# Reading a minibinder interface, one question at a time

The starting design is a 66-residue helical minibinder that lays its first helix against a DinB-like domain-containing protein from Anaerolineae.

Target sequence: MNSFAEQQLPLLDMTLALRHELMPTLTDEDLAFQIAGNPTLGGILKQFAETEQQYADSFVTAKHDWSLTLEPELATSVEALKARYAQTEQAFKDKLSSLSEEDVANRIIDREHMQIPVSTQFHIYREAFLIYSAKIVVYLRAMGKEVPEQLTMWIG

Starting design: QDDEDDRFAAMLALYELLRELQELFYAALDAAAKANDDEGARRAFRLYFEFRREIFERIEEIRRSR

Folding the sequences together gives this model.
Amino acid sequence: MNSFAEQQLPLLDMTLALRHELMPTLTDEDLAFQIAGNPTLGGILKQFAETEQQYADSFVTAKHDWSLTLEPELATSVEALKARYAQTEQAFKDKLSSLSEEDVANRIIDREHMQIPVSTQFHIYREAFLIYSAKIVVYLRAMGKEVPEQLTMWIG
Amino acid sequence: QDDEDDRFAAMLALYELLRELQELFYAALDAAAKANDDEGARRAFRLYFEFRREIFERIEEIRRSR
């Protein structure tokens, strides 16, 4: 494990805990809820998994594949989402941890419109995670569901 | 009810705007680094946090409105 992953992954685990707390509170029926002009809750949760996989893969491929999609069943099944999140979380940690110190220092990730270091790619994803979490809180409130206390403390 | 739905949709649009702002910010930092332009980097940080604050203020205003 490189020193960047050793320092940063414990902090990422704190944010992953928010999604771990959320998922058991959802039902498959909840996933169909839609705010006009936006995806269903299941659709947003599927995009969350796709984004995590895209970032995870980019650490080793040096390219962000914006076109990556996952199985459509994720948008309608909480069980499938939870299983997939376990896979994308592990992929993210393993792929970042697999980089040598030289790779972390020197690898440039191509996002098409900009080229950035591994560390910047990681921090962009940390922010994306929190923004996804914030959007999910909007859905929960629109549905009249209780928002887990940890989510409101981190997101606001 | 329609006003409530409009408020939630507006909040989602503002969160999407934050993602777009983040992308612009990192592109500006990349450009500044390539140009060895320390002042450009400081300007990008200043603008990013100013716009980010305004977006969060707007989200909070919408969240509190009735």

All structures and binding effects here are predictions from modelled interfaces, not measurements.

At one end of helix 1, binder F8, M11, L12 and Y15 gather around target V138. Binder R19 and Q22 occupy the middle, and Y26 and K34 reach the region around target M114 and Q115. Each design modifies the template, meaning the best design so far. Substitutions are always in the binder, in helix 1 unless noted.

## 1. R19W and A27K

Problem: R19 rests on target A128 and I131, near the similarly charged R111, while A27 grazes target M114. What do R19W and A27K do?

Solution: Computed binding goes down. W19 adds target Y132, and K27 lies against target H113 and M114. These contacts do not explain the loss.

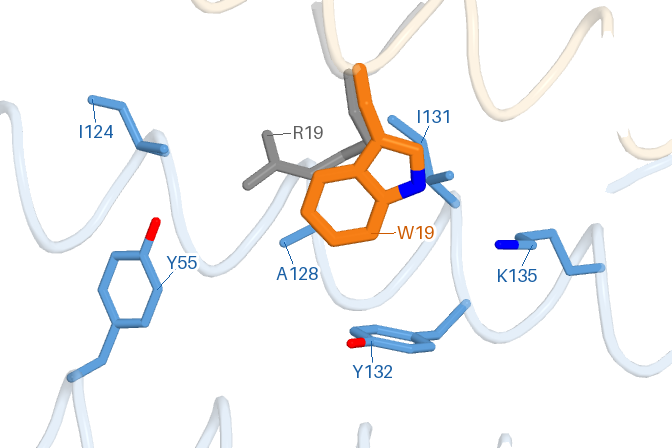
R19W, with the old side chain gray, the new one orange, and target residues including A128, I131 and Y132 blue. The close-ups each come from a single predicted structure, whose polar contacts are dashed; the discussion ignores those that don't recur across predictions.

## 2. R19W and D30M

Problem: D30 skims target M114 and Q115. What if R19W comes with D30M instead?

Solution: This design comes out behind in the prediction. W19 meets target I131 and Y132, and M30 meets I116. Tryptophan, common to both losses, may fit poorly here, but neither design isolates it.

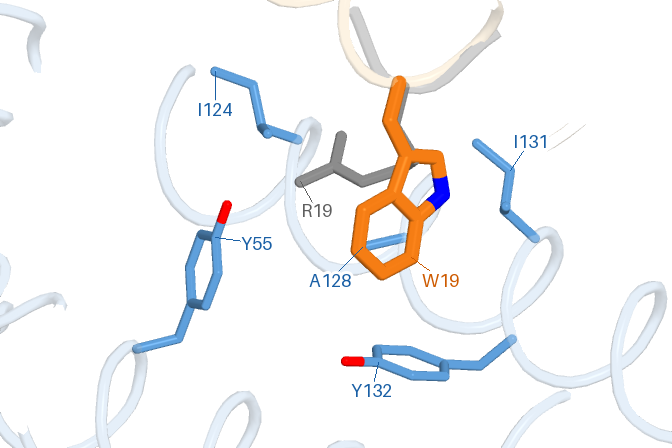
R19W beside target I131 and Y132.

## 3. Q22L

Problem: Q22 leans on target E127. How does the nonpolar Q22L fare?

Solution: Predicted binding falls. L22 still touches E127, but binder R19 loses target A128 and binder Y26 loses target M114. Leucine may nudge the helix out of position.

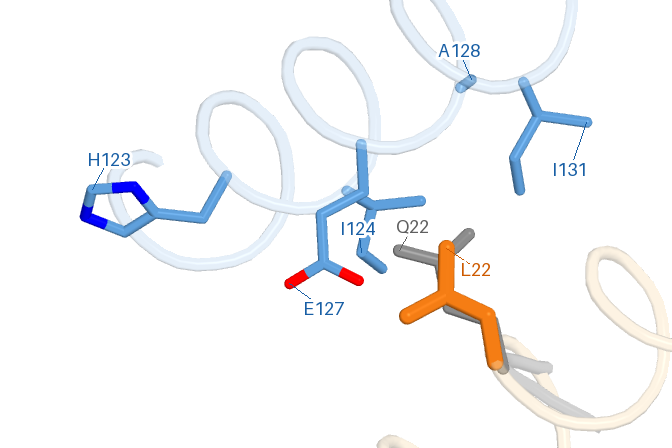
Q22L near target E127 and I131.

## 4. Y15D and Q22V

Problem: Y15 covers target A134, K135 and V138, and Q22 meets E127. What follows from shortening both through Y15D and Q22V?

Solution: Computed binding drops sharply, and the binder cannot be placed reliably. Trading an aromatic ring for a partly buried charge is a plausible cause, though the two effects cannot be separated.

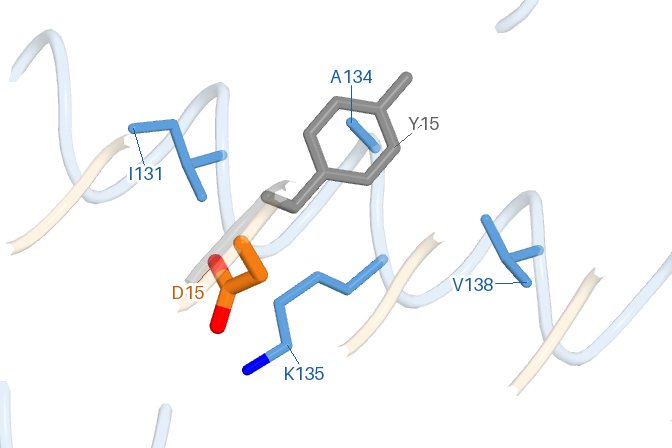
Y15D laid onto the template's pose, by target A134, K135 and V138.

## 5. L12F

Problem: L12 nestles among target I35, N38, K135, V138 and Y139. Does this pocket suit L12F?

Solution: The design falls behind in the prediction. F12 reaches target I44 but gives up I35 and V138, and binder F8 also loses I35. The rigid ring probably matches the pocket less well than leucine.

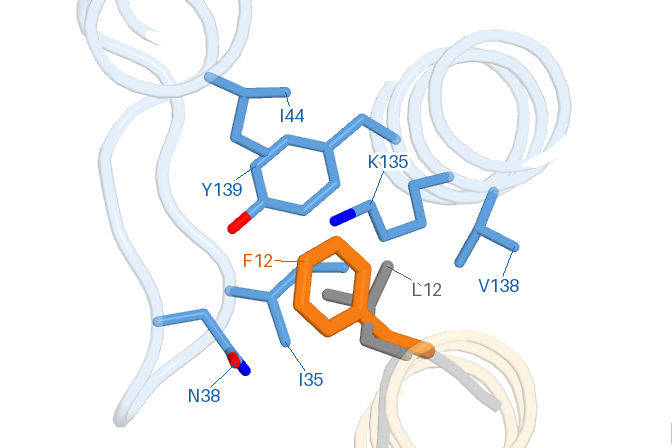
L12F among target N38, I44, K135 and Y139.

## 6. Y15K

Problem: Can Y15K, with its long, flexible side chain, replace the ring on target A134, K135 and V138?

Solution: Predicted binding goes far down, with no dependable placement. This substitution comes alone, so position 15 clearly matters. Lysine probably lacks the necessary broad surface and brings positive charge near target K135.

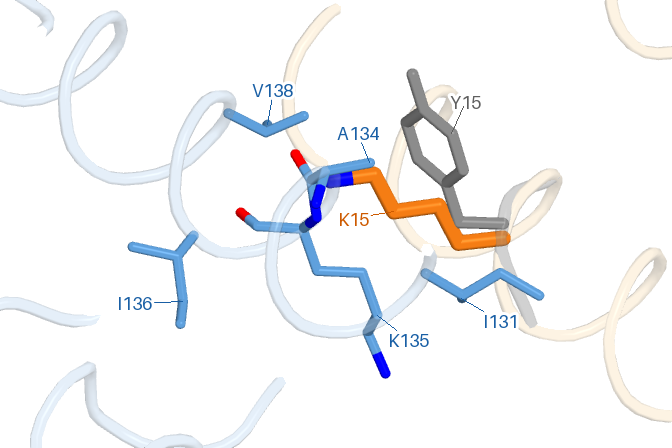
Y15K laid onto the template's pose, by target A134, K135 and V138.

## 7. E16D and A27K

Problem: E16 forms a salt bridge with target K135, and A27 hardly reaches target M114. What happens with E16D and A27K?

Solution: Computed binding goes up, and both substitutions enter the template. D16 keeps the bridge, K27 brushes target H113 and M114, and binder R19 is no longer close to target R111. A shorter bridging side chain or reduced repulsion could help, but neither substitution earns sole credit.

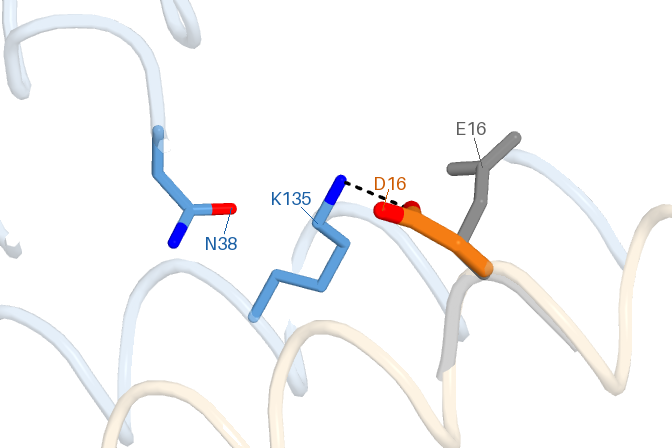
E16D with target N38 and K135.

## 8. Y15D and Y26F

Problem: Y15 now contacts target I131, A134, K135 and V138, while Y26 lies on target M114, T120 and I124. What about Y15D with Y26F?

Solution: The design comes out far behind in the prediction, its position uncertain. Every charged replacement of Y15 behaves this way, so we learn little about Y26F.

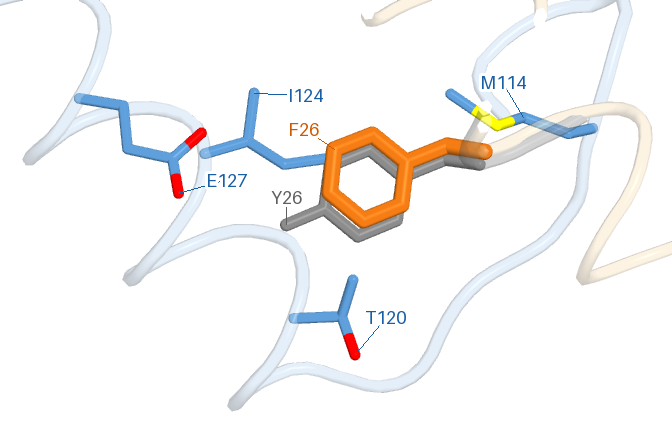
Y26F laid onto the template's pose, near target M114, T120 and I124.

## 9. E23I

Problem: E23 makes a salt bridge with target R111. What does removing the charge through E23I do?

Solution: Computed binding stays about level, and the template keeps E23. I23 lightly touches target R111 and I124. Binder R19 gains a hydrogen bond to target Y55 but approaches R111 again, and binder Q22 loses its hydrogen bond to target E127. Gains and losses may cancel.

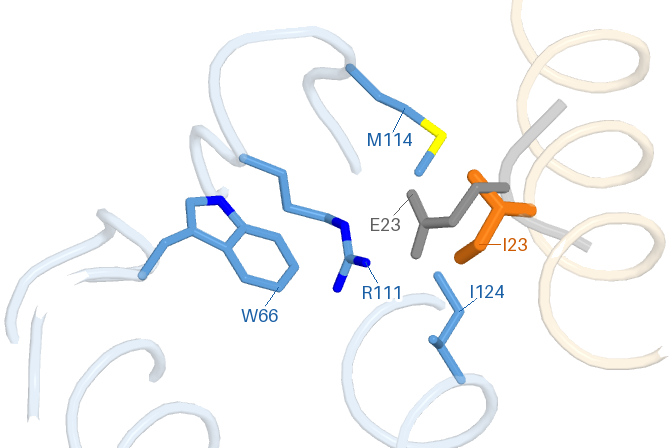
E23I near target R111, M114 and I124.

## 10. Q22V

Problem: In the template, Q22 both rests on target E127 and hydrogen-bonds to it. How does Q22V do alone?

Solution: It comes out ahead in the prediction and is carried forward. V22 holds the contact without the hydrogen bond, while binder Y26 exchanges target M114 for H123. Compact valine may seat the helix better than leucine, although their templates differ.

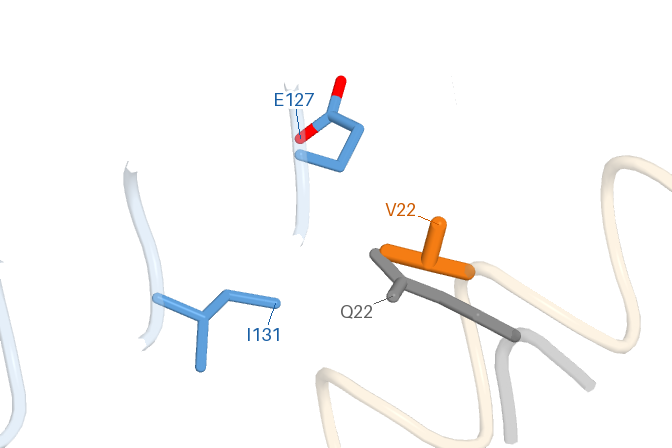
Q22V beside target E127 and I131.

## 11. E23K

Problem: E23 still pairs with target R111. What if E23K reverses the charge?

Solution: Computed binding goes down. The bridge is gone, and K23 only skirts target R111 and M114. Since uncharged isoleucine is tolerated, repulsion seems a likelier cause than the missing bridge alone.

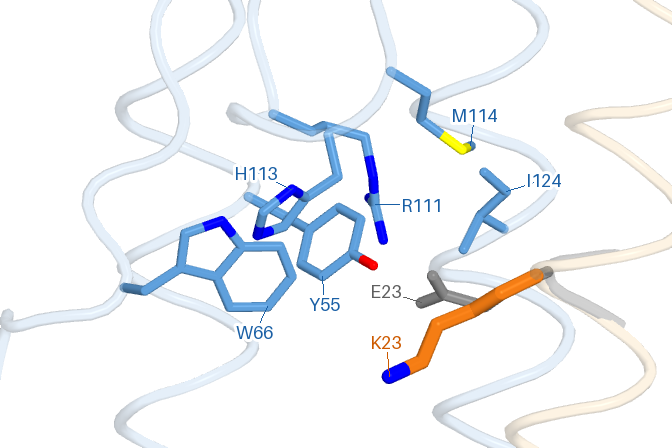
E23K near target R111 and M114.

## 12. R19W and E23I

Problem: R19 sits on target A128 and I131, one helical turn from E23 and its bridge to target R111. What do R19W and E23I do together?

Solution: Predicted binding rises, and the pair joins the template. W19 spreads across target I124, E127, A128 and I131, while I23 grazes R111, M114 and I124. In designs 1 and 2, the ring contacts target Y132 instead. A nonpolar neighbor may let it settle toward I124, though the intervening substitutions could also contribute.

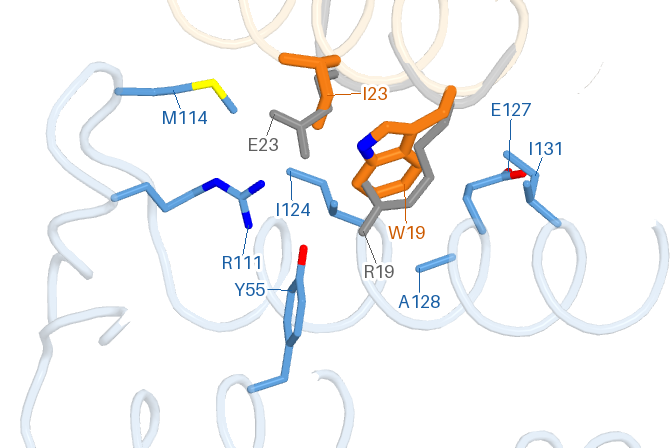
R19W and E23I with target R111, I124, E127, A128 and I131.

## 13. F8Y and F56S

Problem: F8 lies against target I35, V138, R141 and A142, whereas F56, in helix 2, has no lasting target contact. What comes of F8Y with F56S?

Solution: Computed binding hardly moves, so the template stands. Y8 keeps the same partners, and S56 stays off the interface. Binder R52 gains a salt bridge to target E127, without evident net benefit.

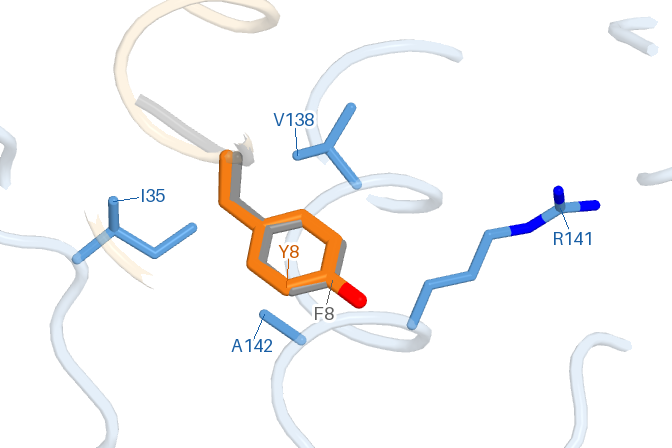
F8Y among target I35, V138, R141 and A142.

## 14. L12K and K27L

Problem: L12 fills the pocket lined by target I35, V138 and Y139, and K27 now rests on target M114. What if L12K and K27L swap their side chains?

Solution: Predicted binding plunges, and no trustworthy arrangement emerges. The likelier cause is lysine entering a largely nonpolar pocket beside target K135, though K27L is not tested alone.

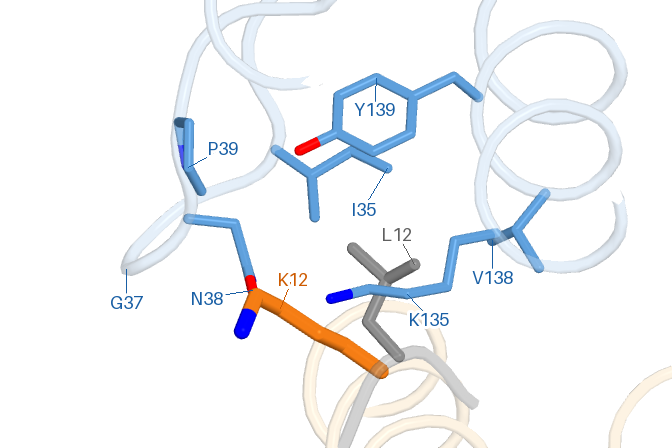
L12K laid onto the template's pose, among target I35, K135, V138 and Y139.

## 15. F8Y

Problem: F8 touches target I35, V138, R141 and A142. What does F8Y do by itself?

Solution: The prediction is essentially a tie, and F8 stays. Tyrosine touches the same residues, suggesting that the ring does the work and the hydroxyl adds little.

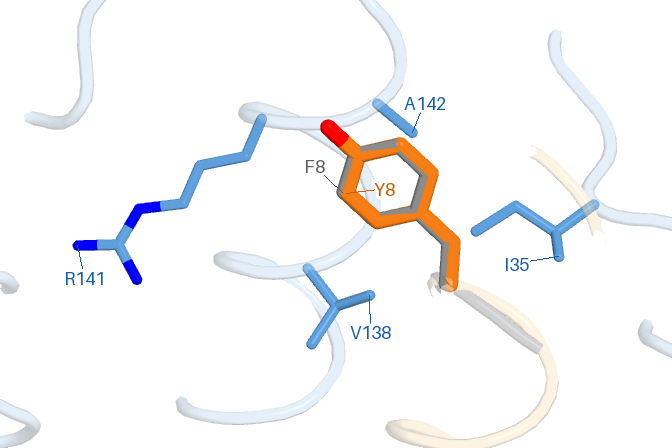
F8Y beside target I35, V138, R141 and A142.

## 16. F8Y and G40A

Problem: G40, in helix 2, makes no consistent target contact. Does G40A change how F8Y fares on the patch around target V138?

Solution: Computed binding is about unchanged, and neither is kept. Y8 preserves the ring's contacts, and A40 gains none. Alanine generally favors helices, but no benefit shows here.

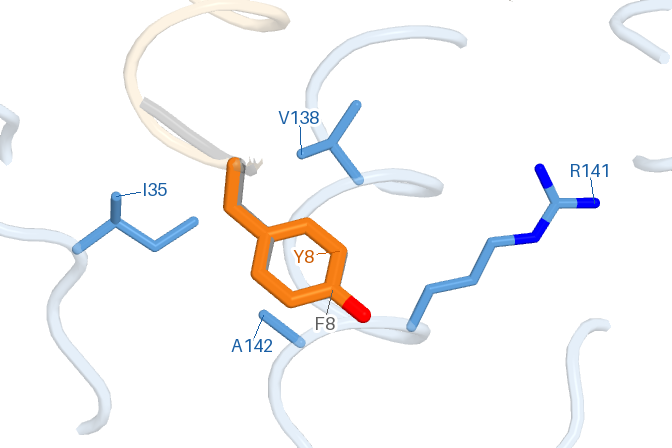
F8Y against target I35, V138, R141 and A142.

## 17. F8Y and K27S

Problem: K27 lies along target M114, far from F8 and its patch around target V138. What results from F8Y with K27S?

Solution: The design draws roughly level in the prediction, leaving the template in place. Y8 adds a hydrogen bond to the backbone of target R141, while S27 scarcely reaches M114. These changes may be minor or may offset each other.

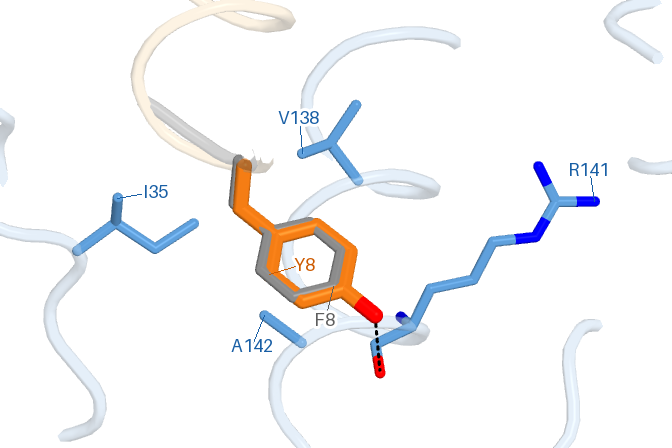
F8Y with target I35, V138, R141 and A142.

## 18. D5Q

Problem: D5, near the start of helix 1, just brushes target I35. What does the longer, neutral side chain of D5Q do?

Solution: Predicted binding holds about steady, and D5 remains. Q5 hydrogen-bonds to the backbone of target A36. At this edge, the bond probably just replaces one with water.

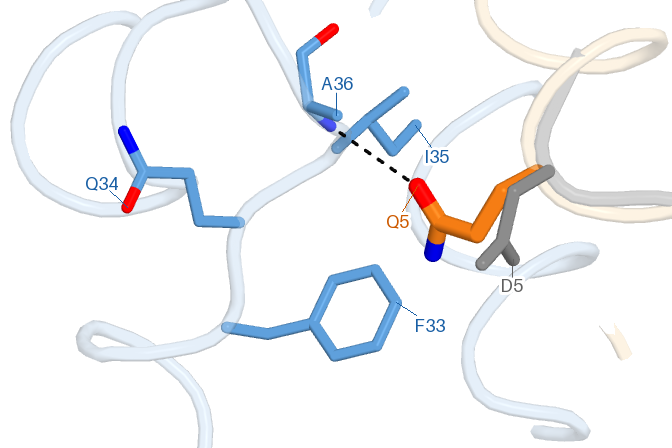
D5Q near target I35 and A36.

## 19. D30N and R63Q

Problem: D30 lightly contacts target Q115, I116 and P117, while R63, in helix 2, sits near the positive target R141. What happens when D30N and R63Q remove both charges?

Solution: Computed binding is much the same, and neither is adopted. N30 hydrogen-bonds to the backbone of target Q115 and rests on I116, while Q63 grazes R141. The apparently better contacts do not explain the tie.

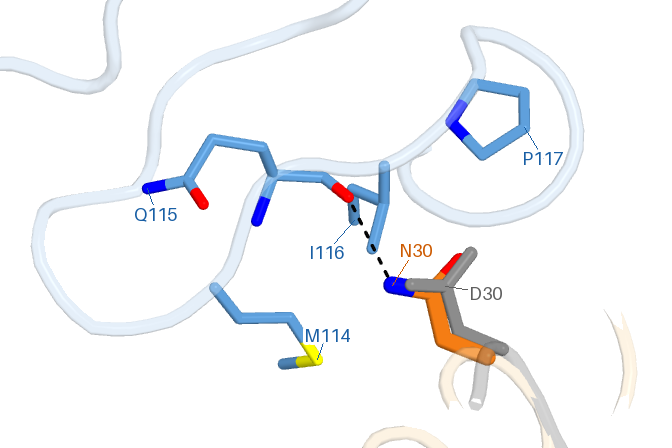
D30N beside target Q115, I116 and P117.

## What this target wants

The best design is design 12, which carries E16D, R19W, Q22V, E23I and A27K. It comes out far ahead of the start in the prediction, with a confidently modelled interface.

Final sequence: QDDEDDRFAAMLALYDLLWELVILFYKALDAAAKANDDEGARRAFRLYFEFRREIFERIEEIRRSR

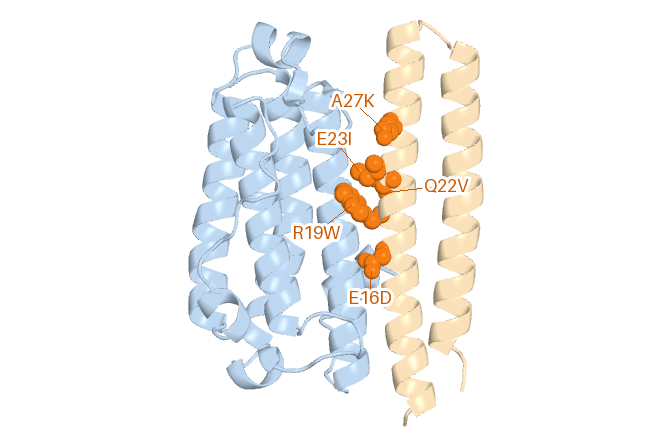
The final complex, with the target pale blue, the binder pale orange and the side chains that differ from the start as orange spheres.

The predictions favor a largely nonpolar face on helix 1. Around target V138, they favor leucine at binder position 12 and tyrosine at 15, with either phenylalanine or tyrosine at 8. Beside these, an acidic residue at 16 pairs with target K135.

In the middle, they favor compact valine at 22 against target E127, and tryptophan at 19 across target I124 to I131, though tryptophan comes out ahead only in templates with isoleucine at 23. Farther along, binder Y26 covers target T120, H123 and I124, and binder K34 hydrogen-bonds to the backbone of target Q115.

The predictions argue against charge at 15 and probably at 12, phenylalanine at 12, leucine at 22, and lysine at 23 facing target R111. Extra hydrogen bonds at the rim bring no clear gain in computed binding.